# Fitting a nanobody to a mixed polar and hydrophobic site on amidophosphoribosyltransferase

How do you cover a greasy surface when charged groups sit right beside it? This site on a Bacillota amidophosphoribosyltransferase mixes exposed leucines, prolines and an isoleucine with aspartates, lysines and open loop backbone. A binder has to bury the nonpolar parts while compensating the polar ones for the water they lose.

Target sequence: MSLLTPLLDLLFPPRCIFCRSRNHLENEIGTVCDPCLEEVSDPQNCCRRCAYPHVGQAEVCSACGDRAFSFSAACSVSLYRGKLKKAIHKYKYKGGKDLAGPLGQLVSRQVRRSQWPALGAVVPVPLHPDKLLERGYDQALLLAQVIGAELELPVKKSLIRTKSTDSQTKLGAAHRWNNVAGAFDTDPDIELPKRVLLVDDLLTTGATAHFAGQTLLKAGVGEVYVAVVGR

Starting nanobody sequence: QVQLVESGGGLVQPGGSLRLSCAASGFTIYDALMIWVRQAPGKGPEWIAYIYKKRILSRDDSTKGRFTISRDNAKNTLYLQMTSLKPEDTALYYCARYSSTEDSRVYRGPGTQVTVSS

Computed backbone of the complex, before any changes:
């Protein structure tokens, strides 16, 4: 960290990554204002399996009831819409790499609030080569690095893609599920602990998290927990 | 300081063969996801094949098994063996190093031109 950072903040104060306000930033995040921080989902009001909010009295939402997901539980910062959608979109491209800090801090906060059993490592979901080329950096890994630092956990880049799947990610939900099956393997040179935190930016149908988690379980991981920015 | 330098391109007749090289410095290529990419004029980049430790993935839809990625860990050099070359293979070919656990950045070399023409 540069000795110039406090001086630059006096001249060019940070703005909330969501609403761009320069007010109410004196909190632990520093780049998310208090009103926006209050809009972050409460894990206690979300589906325990897939993190979809507003579950009501059921412990597992109806959307999860059709799938036996490989992961034990998931958490998210909030629903993928509005201000969060814009932030995630910006983060996916080079101009948004500096959002990794705030977004990773928010995800880490949600992991702590979920009160899961002790985790041993953070594992990023690998991006498809087409996305890596398009974006010029690995946003899932960068996010995982921030989360690992916040939670004091090692980051292990243990998942790799092994399938030249069609990059037609615009296909419907059923096609996306089938398209991801068999797309992952583990790096045999990386030893993994009993419980891992799988990290990605979005949890939509759950296909990526399911098949990545399944791959980790086959490699000897006991439990997989999922943390994402948007649900 | 990560550096990637490609060589081995040039003008070749249809049906010919070329072996491209990518000399890497500043990191160990075995520990990185290494990829060959091509970019034809007026088109976006197209990945060809990648190698990470002992895993290789090739893009069969565009190369039809004609291109083979390999590396020499002792020389820290990546290779692309191209055979049965066609005019549509004409492009700038470059290698890229994808993120490591310690560095999320993607690095690429300046590339080597392959021109397939009579």
């Amino acid at each position: 960290m540069s000795l110039l950072t406090p001086l630059l903040d006096l001249l060019f104060p940070p703005r909330c990554i969501f609403c761009r306000s320069r007010n109410h930033l004196e909190n632990e995040i520093g780049t998310v204002c208090d009103p926006c921080l209050e809009e972050v989902s409460d894990p206690q009001n979300c589906c325990r399996r897939c993190a979809y909010p507003h579950v009501g009295q059921a412990e597992v939402c109806s959307a999860c009831g059709d799938r036996a997901f490989s992961f034990s539980a998931a958490c998210s910062v909030s629903l993928y819409r509005g201000k969060l959608k814009k932030a995630i979109h910006k983060y996916k491209y080079k101009g948004g790499k500096d959002l990794a800090g705030p977004l990773g801090q928010l995800v880490s906060r949600q992991v702590r609030r979920s009160q899961w059993p002790a985790l041993g490592a953070v594992v990023p979901v690998p991006l498809h080569p087409d996305k890596l080329l398009e974006r010029g950096y690995d946003q899932a890994l960068l996010l995982a690095q921030v989360i690992g630092a916040e939670l004091e956990l090692p980051v292990k880049k243990s998942l790799i893609r092994t399938k030249s799947t069609d990059s037609q990610t615009k296909l419907g939900a059923a096609h996306r599920w089938n398209n991801v099956a068999g797309a992952f393997d583990t790096d045999p040179d990386i030893e993994l602990p009993k419980r891992v935190l799988l990290v990605d930016d979005l949890l939509t149908t759950g296909a990526t998290a399911h098949f990545a988690g399944q791959t980790l379980l086959k490699a000897g991981v006991g439990e997989v927990y999922v943390a994402v920015v948007g649900r | 300081q990560v550096q990637l330098v490609e060589s081995g391109g040039g003008l070749v007749q249809p049906g010919g063969s070329l072996r491209l090289s990518c000399a890497a410095s500043g990191f160990t290529i075995y520990d990185a996801l290494m990829i060959w990419v091509r970019q034809a004029p007026g088109k976006g980049p197209e990945w060809i094949a990648y190698i990470y430790k002992k895993r290789i993935l090739s893009r069969d839809d565009s190369t039809k098994g004609r291109f083979t990625i390999s590396r020499d860990n002792a020389k820290n050099t990546l290779y692309l063996q191209m055979t049965s070359l066609k005019p549509e293979d004409t492009a700038l070919y470059y290698c890229a190093r994808y993120s490591s656990t310690e560095d999320s950045r993607v690095y690429r070399g300046p590339g080597t031109q392959v021109t397939v023409s009579s």

All structures and binding effects here are computed, and none has been measured. Residues are numbered sequentially along each chain, without an antibody numbering scheme.

In the starting model, the binder's CDR2 loop lies against target residues 160–163 and the acidic pair Asp185 and Asp187. Its framework meets the target helix around Pro129, while CDR3 hydrogen-bonds to the backbone of target Gly136 and Asp138. Each step modifies the current lead, the best design up to that point.

## Step 1: Arg55Phe

The complex with the binder bearing Arg55Phe is predicted to be tighter than the starting complex. In CDR2, Arg55 rests on target Ile160 and forms a salt bridge with Asp185. Phenylalanine gives up that bridge but lies against target Ile160, Thr162, Asp185 and Pro188, and binder Trp47 gains contact with target Leu133. Broad coverage by a flat ring plausibly outweighs the ion pair. This variant becomes the current lead.

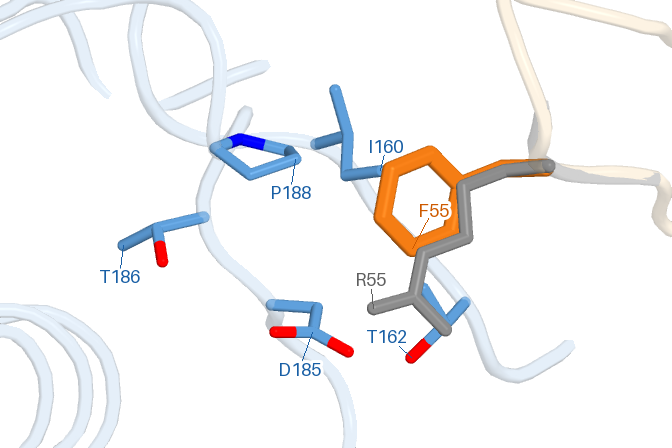
Arg55Phe, with the old side chain in gray, the new one in orange, and target residues including Ile160, Thr162, Asp185 and Pro188 in blue. Dashes in these pictures mark polar contacts in a single prediction; the discussion ignores those that don't recur across predictions.

## Step 2: Ser58Tyr and Thr101Ser

The predicted binding outcome for this pair, compared with the current lead, is a gain. In CDR2, Ser58 has no steady partner, whereas tyrosine grazes target Ser164, and the backbone of neighboring binder Arg59 gains a hydrogen bond to that serine. In CDR3, position 101 keeps its backbone hydrogen bond to target Gln145. The visible changes lie around position 58, but neither replacement is tested alone. Both are carried forward.

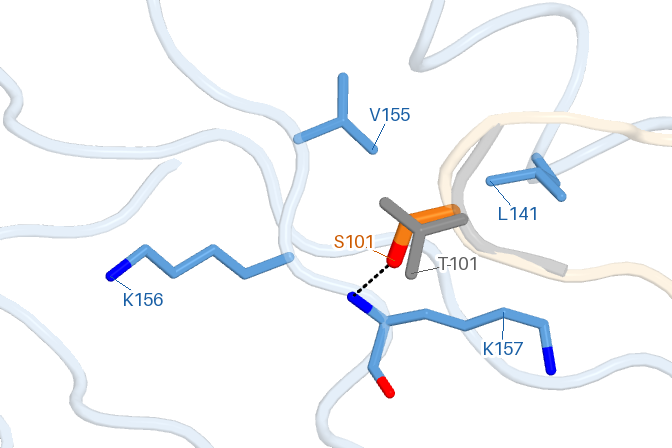
Thr101Ser with target Leu141, Val155, Lys156 and Lys157.

## Step 3: Arg59Gln and Tyr98His

Against the target, this form is predicted to perform far worse than the current lead. Binder Arg59 forms a salt bridge with target Asp130, and binder Tyr98 leans on target Leu132. Glutamine removes the charge and histidine shrinks the ring. The variant cannot be placed reliably on the target, so the cause stays uncertain. Neither replacement is kept.

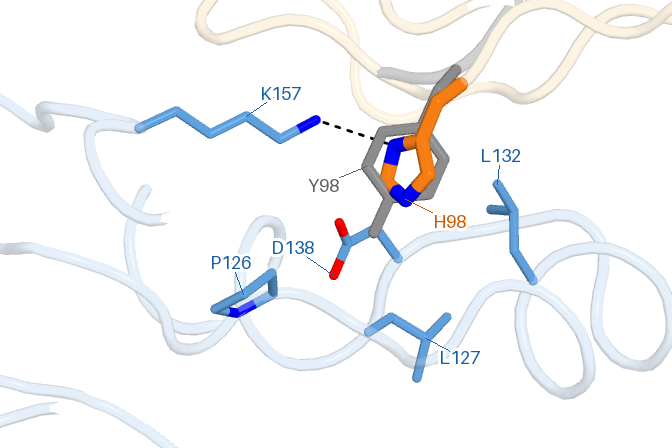
Tyr98His with target Leu127, Leu132, Asp138 and Lys157.

## Step 4: Ser99Gly

Set against the current lead, Ser99Gly is judged about equivalent in modelled binding. This CDR3 serine touches and hydrogen-bonds to target Asp138. Glycine loses those contacts, but its backbone bonds to target Lys157, so one polar interaction may offset the other. The lead is unchanged.

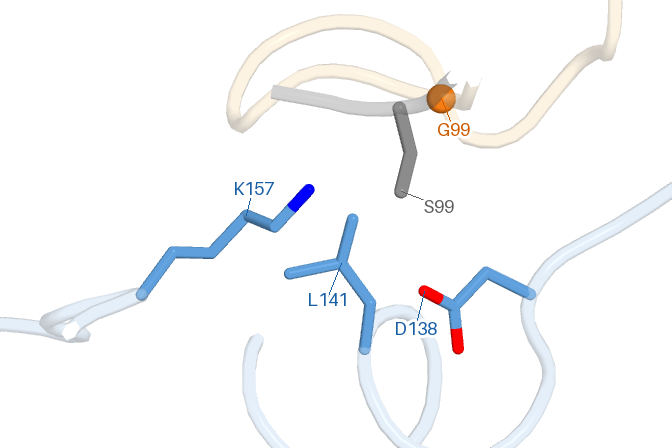
Ser99Gly with target Asp138, Leu141 and Lys157.

## Step 5: Lys54Met and Leu57Lys

The expected effect of this CDR2 pair is to reduce binding sharply relative to the current lead. Lys54 has no lasting target contact, but Leu57 lies along target Thr162, Lys163 and Ser164. Putting a positive charge beside that target lysine could be costly, although no trustworthy bound structure emerges and the two effects cannot be separated. Both are dropped.

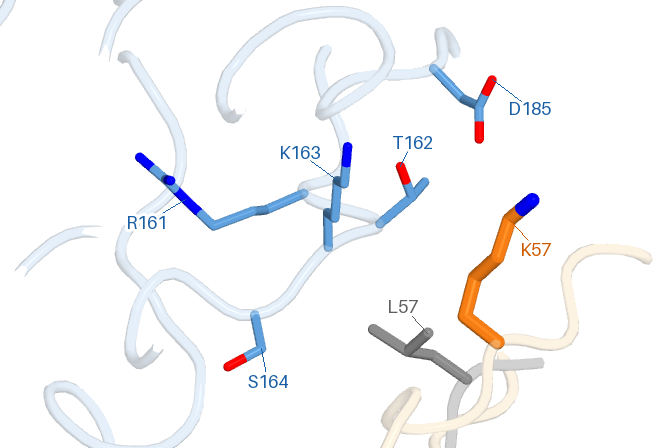
Leu57Lys with target Arg161, Thr162, Lys163 and Ser164.

## Step 6: Leu57Ile

So, Leu57Ile versus the current lead: the variant is predicted to bind more weakly. Isoleucine still meets target Thr162 and Lys163 but misses Ser164, and new hydrogen bonds from binder Ser99 to target Lys157 do not compensate. These side chains are isomers, which suggests that shape matters here: branching closer to the backbone may fit this loop less well. Leucine stays.

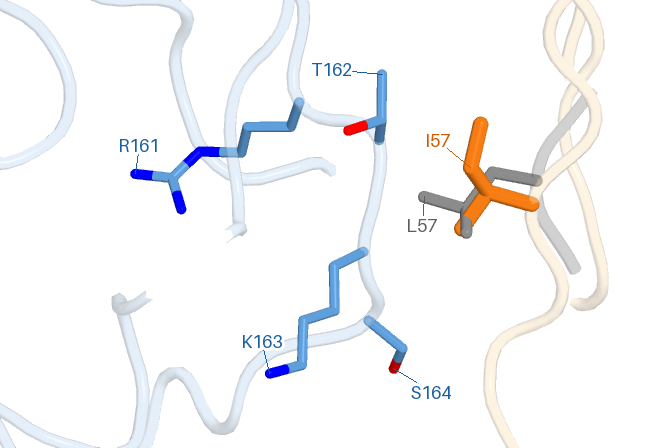
Leu57Ile with target Arg161, Thr162, Lys163 and Ser164.

## Step 7: Phe55Leu and Tyr98His

The complex bearing these replacements is expected to be much looser than with the current lead. Leu55 retains target Ile160 and Thr162 but loses Asp185. His98 stays on target Leu132 and adds a hydrogen bond to target Lys157, as does the backbone of binder Ser99. Reduced coverage at 55 may contribute, but Tyr98His now appears in two large predicted losses and could share the blame. Neither is retained.

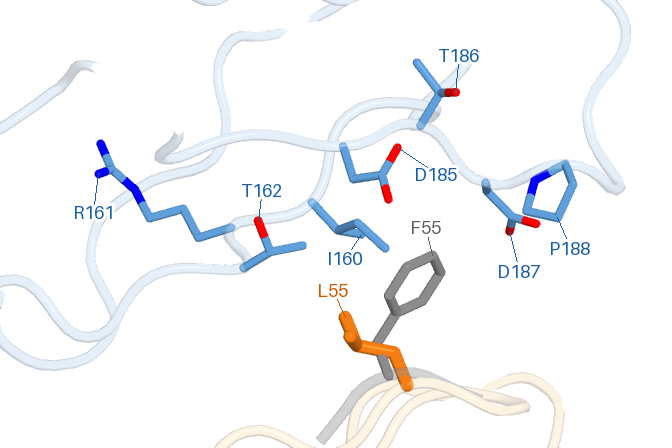
Phe55Leu with target Ile160, Thr162, Asp185 and Pro188.

## Step 8: Tyr50Glu and Leu57Glu

With the current lead as the comparison, the computed outcome is a large loss. In CDR2, Tyr50 covers target Pro129 and hydrogen-bonds to the Arg161 backbone, while Leu57 covers the adjoining target loop. The variant has no dependable pose to inspect. Carboxylates are expensive to strip of water, so they may be poor substitutes for these packing residues. The lead stands.

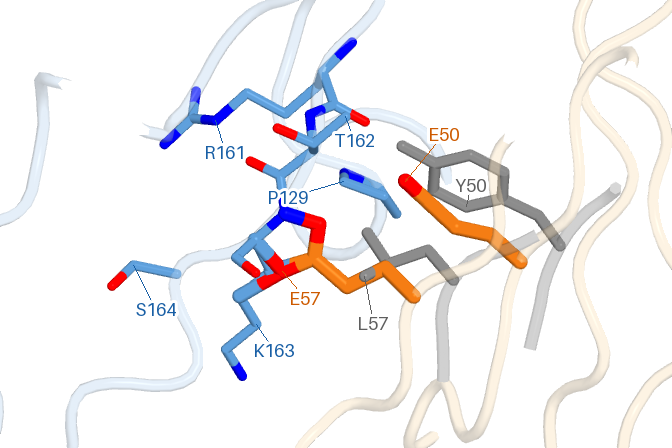
Tyr50Glu and Leu57Glu with target Pro129 and residues 161–164.

## Step 9: Asp103Leu

The Asp103Leu form is expected to perform worse against the target than the current lead. Either side chain at this CDR3 position only brushes target Leu141 and Gln145, so the contacts do not explain the difference. Aspartate remains.

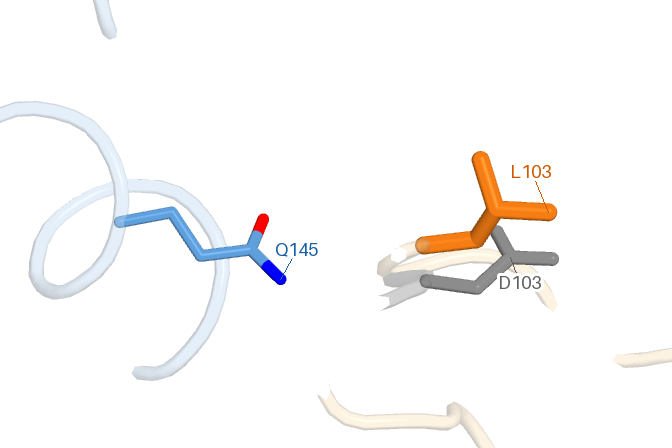
Asp103Leu with target Gln145.

## Step 10: Phe55Arg and Ser104Ala

Compared with the current lead, this variant's predicted binding is judged far worse. Arg55 recovers the salt bridge with target Asp185 but loses Thr162. In CDR3, Ala104 keeps serine's backbone hydrogen bond to target Asp138 and adds packing against Leu141 and Leu142. Step 1 makes the loss of phenylalanine the likelier cause, leaving alanine's own effect unknown. The pair is set aside.

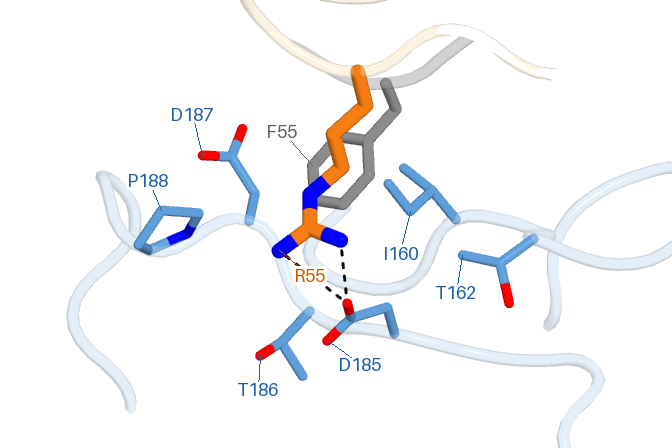
Phe55Arg with target Ile160, Thr162, Asp185 and Pro188.

## Step 11: Phe55Asn, Glu102Arg and Ser104Arg

What this trio does to modelled binding, relative to the current lead, is reduce it greatly. Asn55 reaches only target Ile160. Position 102 loses its faint contact with target Gln145. Arg104 meets target Leu141 and Leu142 and bonds to Gln145, but forfeits the backbone bond to Asp138. Lost ring coverage and lost backbone pairing are both plausible causes. None of the three is kept.

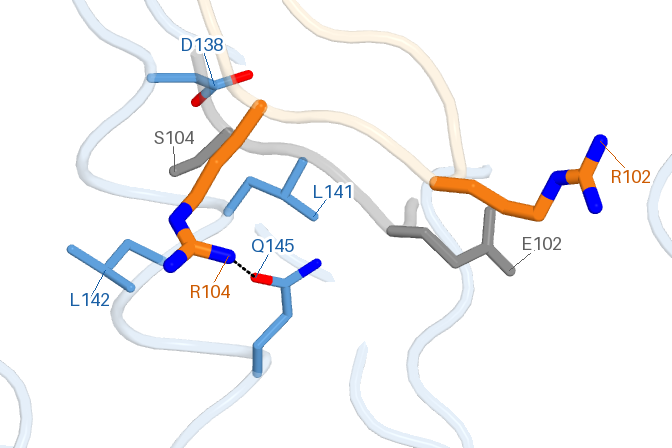
Glu102Arg and Ser104Arg with target Asp138, Leu141, Leu142 and Gln145.

## Step 12: Ser101Arg and Ser104Asn

Versus the current lead, this variant is predicted to bind more weakly. Arg101 loses the backbone hydrogen bond to target Gln145. Asn104 keeps its backbone pairing with target Asp138, adds another bond to it and touches Leu141. Nearby, binder Tyr98 and Ser100 engage target Lys157, while binder Ser99 loses its bond to Asp138. The new CDR3 contacts apparently fail to repay those lost, and the lead is unchanged.

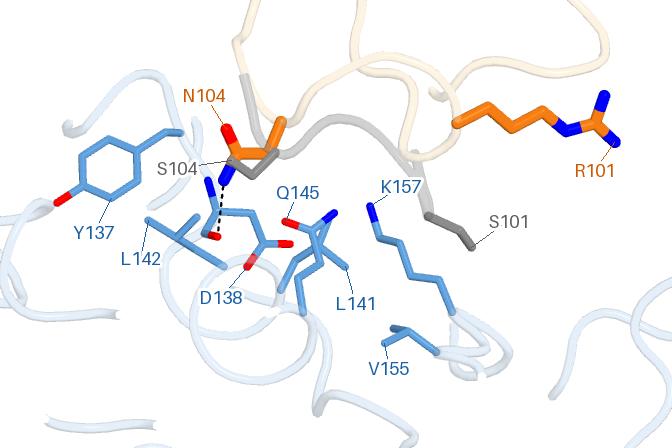
Ser101Arg and Ser104Asn with target Asp138, Leu141, Gln145 and Lys157.

## Step 13: Lys53Asn

The complex bearing Lys53Asn is predicted to be far looser than with the current lead. This CDR2 lysine lies against target Asp187 and forms salt bridges with both Asp187 and Asp189. Asparagine hydrogen-bonds to the same pair, and binder Ser99 gains bonds to target Lys157. Because the partners survive while the charge disappears, this acidic loop appears to need a cation. Lysine stays.

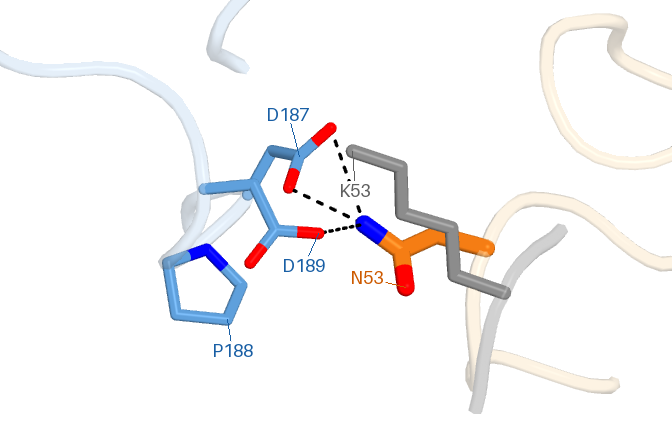
Lys53Asn with target Asp187, Pro188 and Asp189.

## Step 14: Tyr98Asp, Ser99Gly and Ser104Ala

The predicted outcome for this CDR3 trio, compared with the current lead, is a gain. Asp98 keeps contact with target Leu132 and forms a salt bridge with Lys157, despite sitting near the like-charged Asp138. Gly99 trades its Asp138 contacts for a backbone bond to Lys157. Ala104 preserves its backbone pairing and settles against target Leu141 and Leu142. Binder Ser100 also gains a backbone bond to target Gln145, and binder Arg105 and Val106 meet target Tyr137.

Ser99Gly alone is roughly neutral in the predictions, so the benefit probably involves the other replacements or their combination. All three are carried forward.

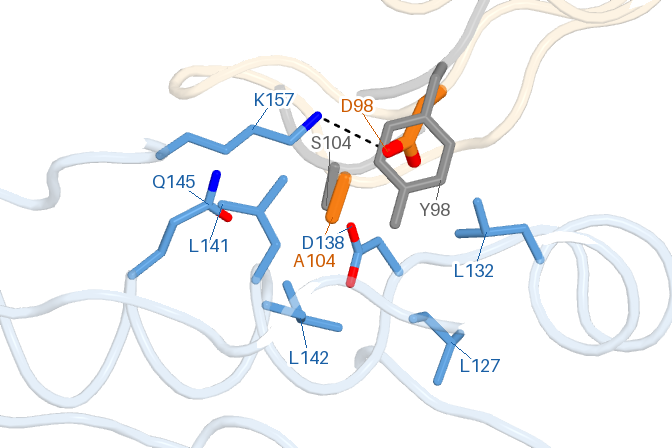
Tyr98Asp and Ser104Ala with target Leu132, Asp138, Leu141, Leu142 and Lys157.

## The resulting design

The best design of the series carries Arg55Phe, Ser58Tyr, Tyr98Asp, Ser99Gly, Thr101Ser and Ser104Ala. It is predicted to bind far better than the start, and its interface is modelled with confidence.

Final sequence: QVQLVESGGGLVQPGGSLRLSCAASGFTIYDALMIWVRQAPGKGPEWIAYIYKKFILYRDDSTKGRFTISRDNAKNTLYLQMTSLKPEDTALYYCARDGSSEDARVYRGPGTQVTVSS

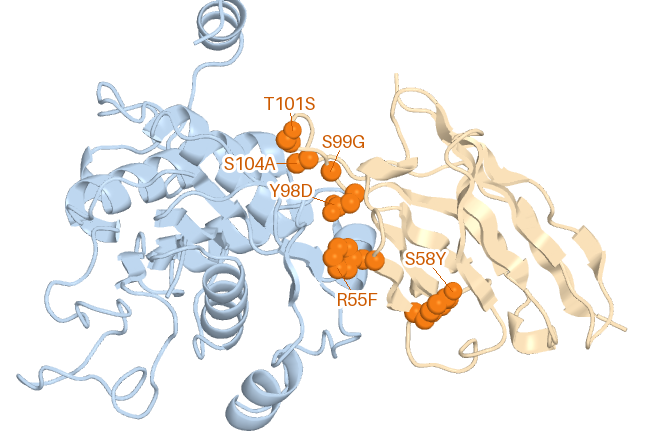
The whole final complex, with the target in pale blue, the binder in pale orange and side chains that differ from the start as orange spheres.

## What this target wants from a binder

The clearest preferences lie in CDR2. The predictions favor a positive charge at 53 for target Asp187 and Asp189, phenylalanine at 55 over the target's Ile160 patch, and leucine at 57 along target Thr162 and Lys163. Binder Trp47, Tyr50 and Tyr52 add aromatic packing and hydrogen bonds, though none is tested alone.

In CDR3, the predictions favor small side chains as a set: aspartate at 98 and glycine at 99 facing target Lys157, with alanine at 104 against target Leu141 and Leu142. Much of this loop's contact comes from its backbone, with binder positions 100 and 101 bonding to target Gln145, 104 to Asp138, and 106 to Gly136.

The predictions argue against neutralizing 53, arginine at 55, isoleucine at 57 and leucine at 103. On evidence from combined replacements only, they also disfavor smaller residues at 55, charges at 50 or 57, histidine at 98, and arginines at 101, 102 or 104.